A nanobody against a Leptospira UPF0102 protein

Our target is EHO61_08375, a UPF0102 family protein from Leptospira. The site combines the face of a helix with a nearby strand. Any effect on binding described here comes from predicted structures, not laboratory experiments.

Here is the target: MNRSRENRAKGILGEEVVASFLIREGHTVLARNFRIRIGEADIIARKGEQLFFIEVKHWSSVGFSHPLEVFSAGKRRKMRAVAEAYLNRNVSLKGCSVSFCLAFLNEKRELNFYRNLF

And here is the starting nanobody: QVQLQESGGGLVAAGGSLRLSCAASGNVSGIILMGWYRQAPGKERELVASIFLSGATNYADSVKGRFTISRDNAKNTVYLAMASLKPEDTAVYYCAATALLPLSGGNTYKLGYDYWGQGTQVTVSS

Numbering runs sequentially along each chain, rather than by an antibody scheme. At the outset, the binder's CDR1 and CDR2 loops meet the helix around Glu16, Ser20 and Arg24, while CDR3 touches the helix and pairs with the strand from Arg109 to Phe113. Each design mutates the best binder so far, which we call the parent.

Design 1. With S29G, N107H and L111F, the binder is predicted to hold the target about as firmly as the parent. In CDR1, position 29 still only grazes the target's Arg24. In CDR3, His107 keeps its backbone pairing with target Phe113, adds a hydrogen bond there and rests against Tyr114. Phe111 reaches target Val17 but loses a hydrogen bond to Arg109. More contact brings no clear gain, so the parent stays.

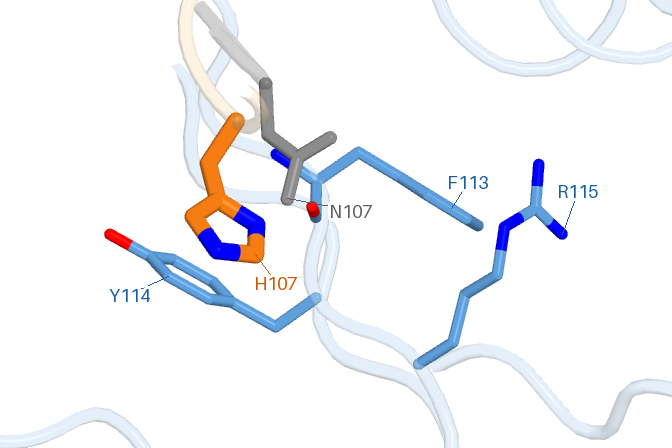
N107H near target Phe113, Tyr114 and Arg115, with the old side chain gray, the new one orange and target residues blue. Throughout, dashed lines are the polar contacts of just the one model drawn; the text counts only contacts that most of the models share.

Design 2. Carrying L33P and S54H, the binder forms a far weaker predicted interaction than the parent, with no reliable placement on the target. Leu33 in CDR1 had no lasting contact, while Ser54 in CDR2 hydrogen-bonded to target Glu16 and Ser20. Histidine may crowd the helix, or proline may distort the binder's backbone. We keep neither.

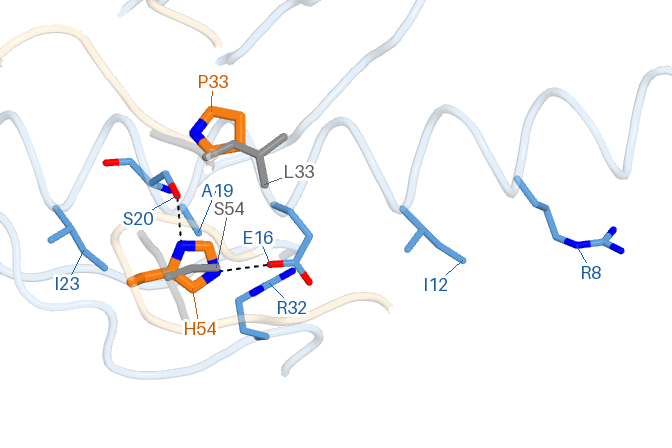
S54H and L33P, with target Glu16, Ala19 and Ser20.

Design 3. In simulations, the F52G, Y109S and D114Q variant is predicted to bind much less favorably, and its position is uncertain. Phe52 in CDR2 lay against target Glu16. Tyr109 in CDR3 covered target Phe21 and paired backbones with Leu111, whereas the binder's Asp114 had no stable contact. Removing both aromatic rings plausibly costs too much packing. The parent stands.

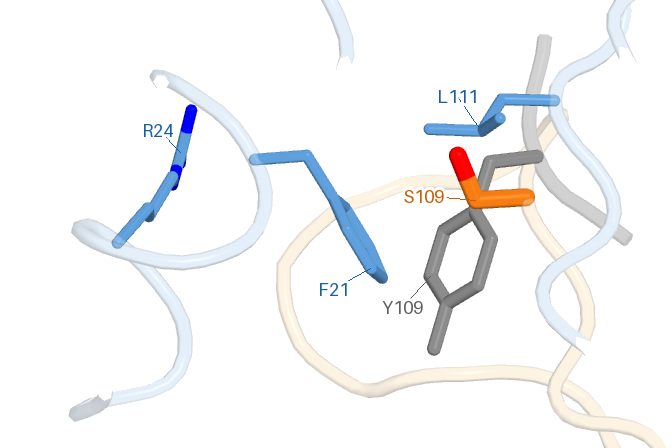
Y109S beside target Phe21, Arg24 and Leu111.

Design 4. With L100P and L111W in CDR3, the modelled hold is far looser, and no dependable complex emerges. The binder's Leu100 touched target Phe21 and Leu111, and its backbone hydrogen-bonded to Arg24. The binder's own Leu111 paired with target Arg109. Proline could bend the loop, or tryptophan could be too bulky. Both are dropped.

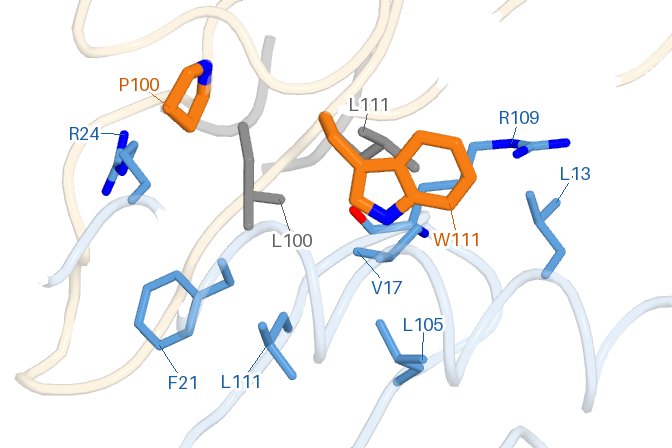
L111W and L100P, with target Val17, Phe21, Arg24 and Arg109.

Design 5. Carrying L53H, L100D and Y109I, the binder is expected to interact far more weakly, and it cannot be placed with confidence. Leu53 in CDR2 nestled against target Ser20, Ile23 and Arg24, while Leu100 and Tyr109 shared target Phe21. Making both leucines polar and removing the ring probably spoils this hydrophobic cover. We keep the parent.

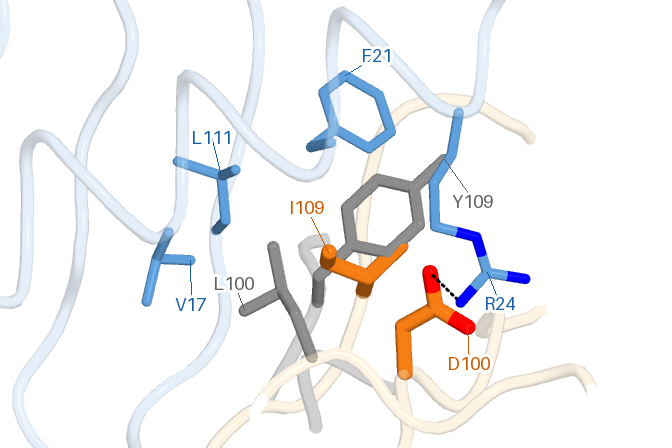
Y109I and L100D, with target Phe21, Arg24 and Leu111.

Design 6. The L33Y, A56M and L103E variant is predicted to bind less favorably than the parent. Tyr33 stays off the target, and Met56 in CDR2 leans on target Glu16 as alanine did. In CDR3, Glu103 loses leucine's contact with target Glu110, perhaps because like charges repel. Nothing carries forward.

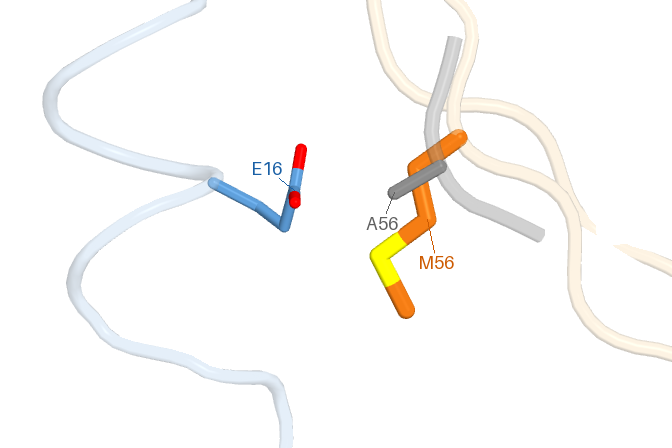
A56M beside target Glu16.

Design 7. With L53F, S54G and L111Y, the binder is predicted to hold the target less firmly. Tyr111 spreads onto target Val17, Leu105 and Glu110, but positions 53 and 54 lose their hydrogen bonds to target Ser20 and Glu16. Target Arg24 also trades the backbones of binder Gly30 and Leu100 for other CDR1 partners. The disturbance along the helix may outweigh the added packing, and the parent remains.

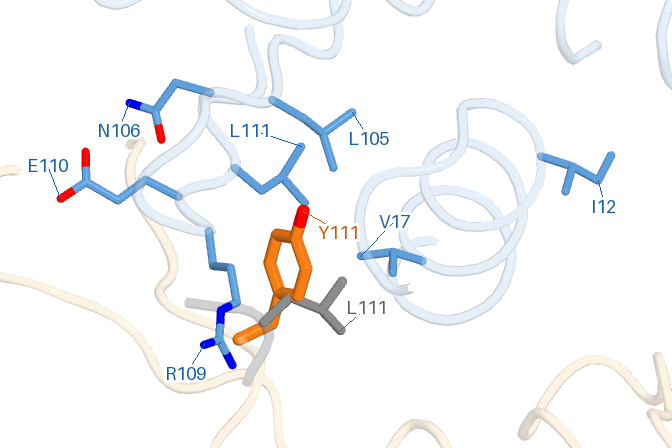
L111Y among target Val17, Leu105, Arg109 and Glu110.

Design 8. Carrying T98D and T108K in CDR3, the binder forms a stronger predicted interaction than the parent. Thr98 only brushed target Arg109, but Asp98 makes salt bridges with it and with Arg8. Lys108 still lies against target Asn112, although threonine's hydrogen bond is gone. Charge pairing is the likelier explanation, but the mutations are not tested separately. This becomes the parent.

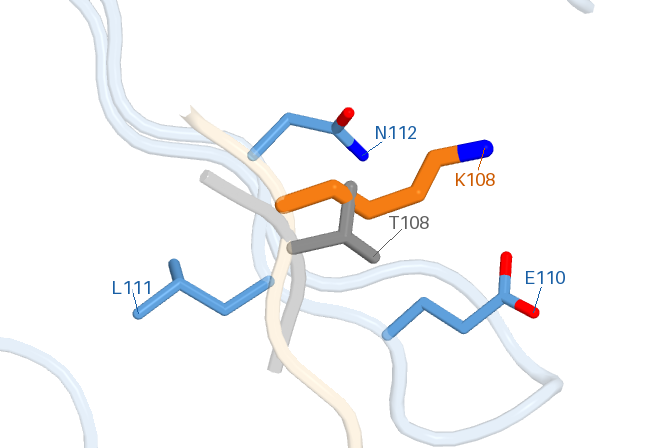
T108K beside target Glu110, Leu111 and Asn112.

Design 9. In the modelled complex, the I32S, S54L and N58Y variant is expected to bind far less favorably, with no trustworthy docking. Ile32 in CDR1 sat on target Val17 and Ser20, while Asn58 in CDR2 had no regular partner. Serine may leave that patch exposed, and leucine, like histidine earlier, may be too large at 54. All are discarded.

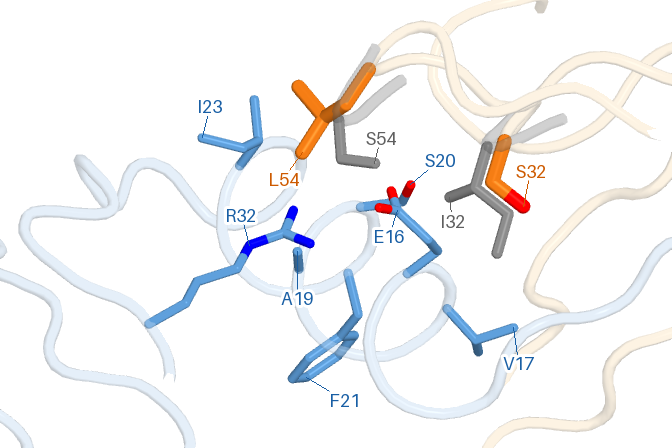
S54L and I32S, with target Glu16, Val17 and Ser20.

Design 10. With S29Y and L100Q, the predicted hold is much weaker, and the binder's placement is doubtful. Ser29 hardly reached target Arg24. Glutamine replaces the leucine on target Phe21 with a polar group, which seems a poor match, although the bulky Tyr29 could also contribute. The parent is unchanged.

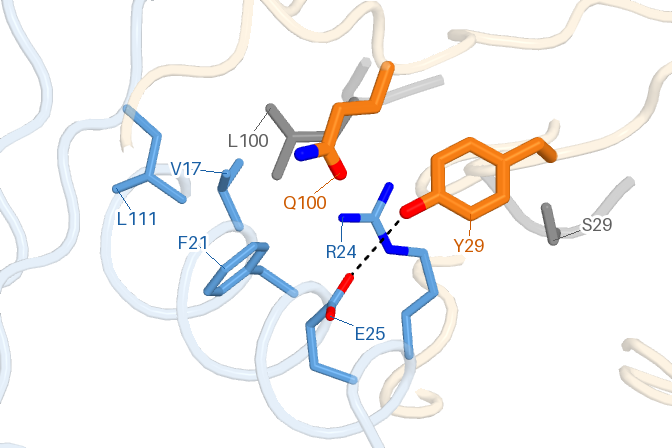
L100Q and S29Y, with target Phe21, Arg24 and Glu25.

Design 11. Carrying G30D, K108Q and Y109V, the binder has a far weaker computed interaction and no clear docking position. The backbone of Gly30 in CDR1 bonded to target Arg24, and Lys108 touched target Asn112. Valine again removes the ring that covered target Phe21, a recurring suspect, but not an isolated one. We stay with the parent.

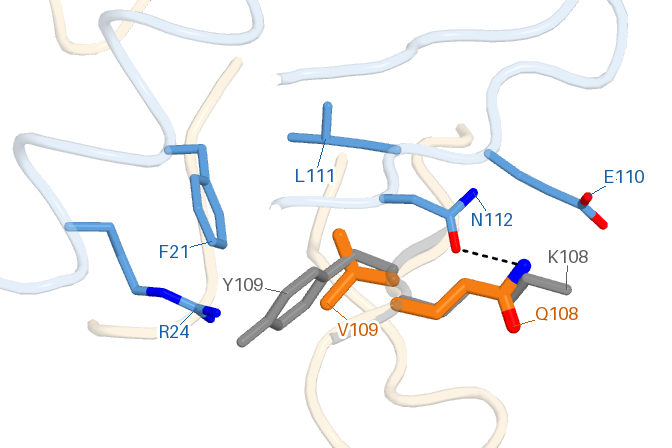
Y109V and K108Q, with target Phe21, Leu111 and Asn112.

Design 12. The F52M, L100W and L101G variant is computed to bind much less favorably, again without a credible arrangement. In this parent, Phe52 spans target Leu13, Glu16 and Val17, while Leu101 in CDR3 just skims Arg24. Tryptophan at 100 is hydrophobic, so fit may matter as much as greasiness, though losing the ring at 52 or loosening the loop could also be responsible. None is kept.

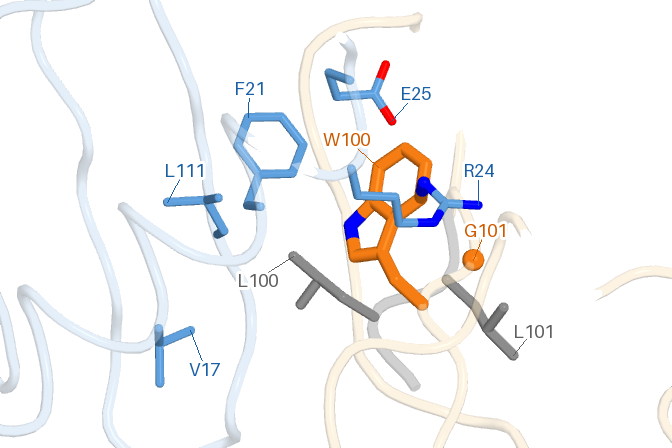
L100W and L101G, with target Val17, Phe21 and Arg24.

Design 13. With L103V, Y109R and K110I in CDR3, the binder is modelled to hold far less firmly. Its new Arg109 preserves tyrosine's contacts with target Phe21 and Leu111, but the binder shifts and its Gly30 releases target Arg24. Val103 loses target Glu110, which Ile110 now touches, giving up lysine's hydrogen bond to the backbone of target Lys108. Touching Phe21 is apparently not enough. The parent stays.

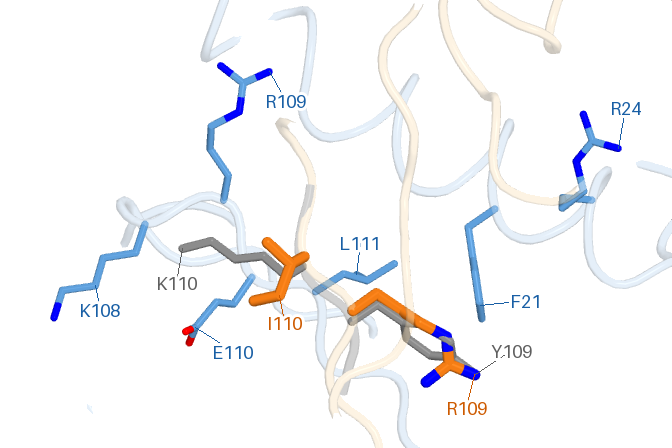
Y109R and K110I, with target Phe21, Lys108, Glu110 and Leu111.

Design 14. Carrying L33I, S54A and A56G, the binder forms a stronger predicted interaction. Ala54 gives up serine's hydrogen bond to target Glu16, but keeps the backbone bond to Ser20 and tucks against Ala19 and Ser20. The backbone of Gly56 now bonds to Glu16. Ile33 makes no lasting contact, and binder Leu100 slips off target Leu111. Small residues may let CDR2 settle snugly on the helix. All three mutations enter the parent.

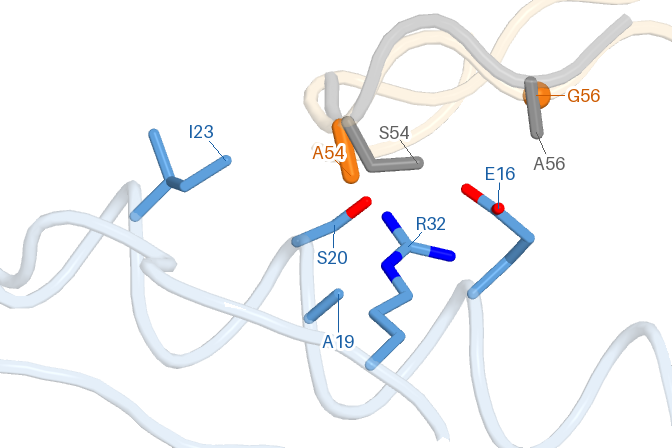
S54A and A56G, with target Glu16, Ala19 and Ser20.

Design 15. In simulations, the G30D, F52Y and Y113Q variant is predicted to bind more favorably than the parent. Asp30 keeps the backbone bond to target Arg24 and adds a salt bridge. Tyr52 covers the same target residues as phenylalanine, and Gln113 in CDR3 makes only a glancing contact with target Arg109. The salt bridge is a plausible source of the gain, which suggests that design 11 suffered from its other mutations. We keep all three.

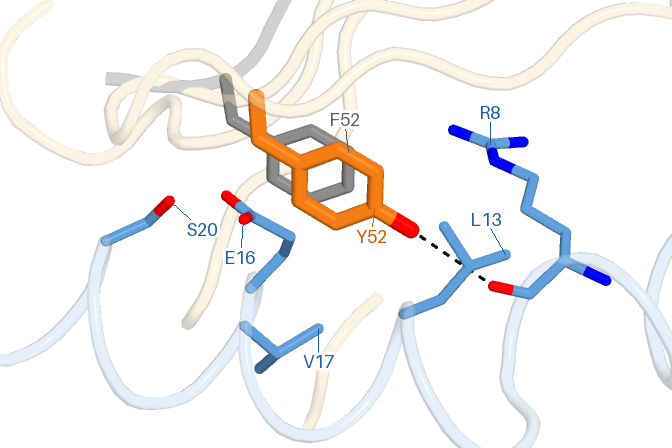
F52Y beside target Leu13, Glu16 and Val17.

Design 15 is the best overall, with a confidently modelled interface and far better predicted binding than the start. It carries G30D, L33I, F52Y, S54A, A56G, T98D, T108K and Y113Q.

Its sequence is: QVQLQESGGGLVAAGGSLRLSCAASGNVSDIIIMGWYRQAPGKERELVASIYLAGGTNYADSVKGRFTISRDNAKNTVYLAMASLKPEDTAVYYCAADALLPLSGGNKYKLGQDYWGQGTQVTVSS

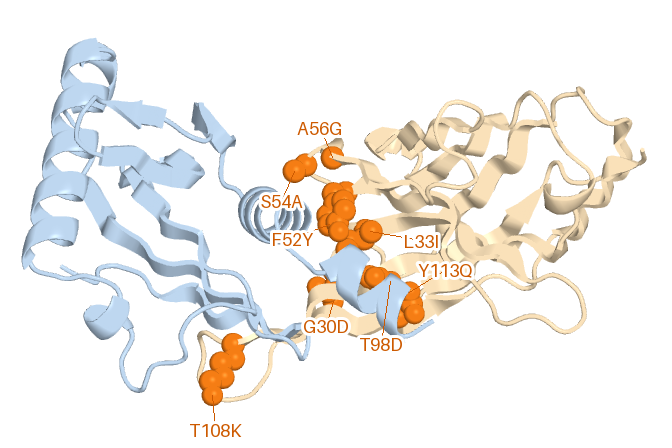
The final complex, with the target pale blue, the binder pale orange and side chains that differ from the start as orange spheres.

So what does this target want? Since mutations came in groups, the individual preferences are inferences. Along the helix, the predictions favor hydrophobic Ile32 and Leu53 on the binder, an aromatic ring at 52, and small residues at 54 and 56. They favor binder Leu100 and Tyr109 over target Phe21, with backbone pairing from binder positions 107, 109 and 111 to the target strand. They also favor aspartates at 30 and 98, facing target Arg24 and Arg109.

The predictions argue against bulk at binder position 54, an acid at 103 near target Glu110, and replacing Leu100 or Tyr109, since every design that alters either fares much worse. Larger rings at binder position 111 can add contact, but no design carrying one shows a predicted gain.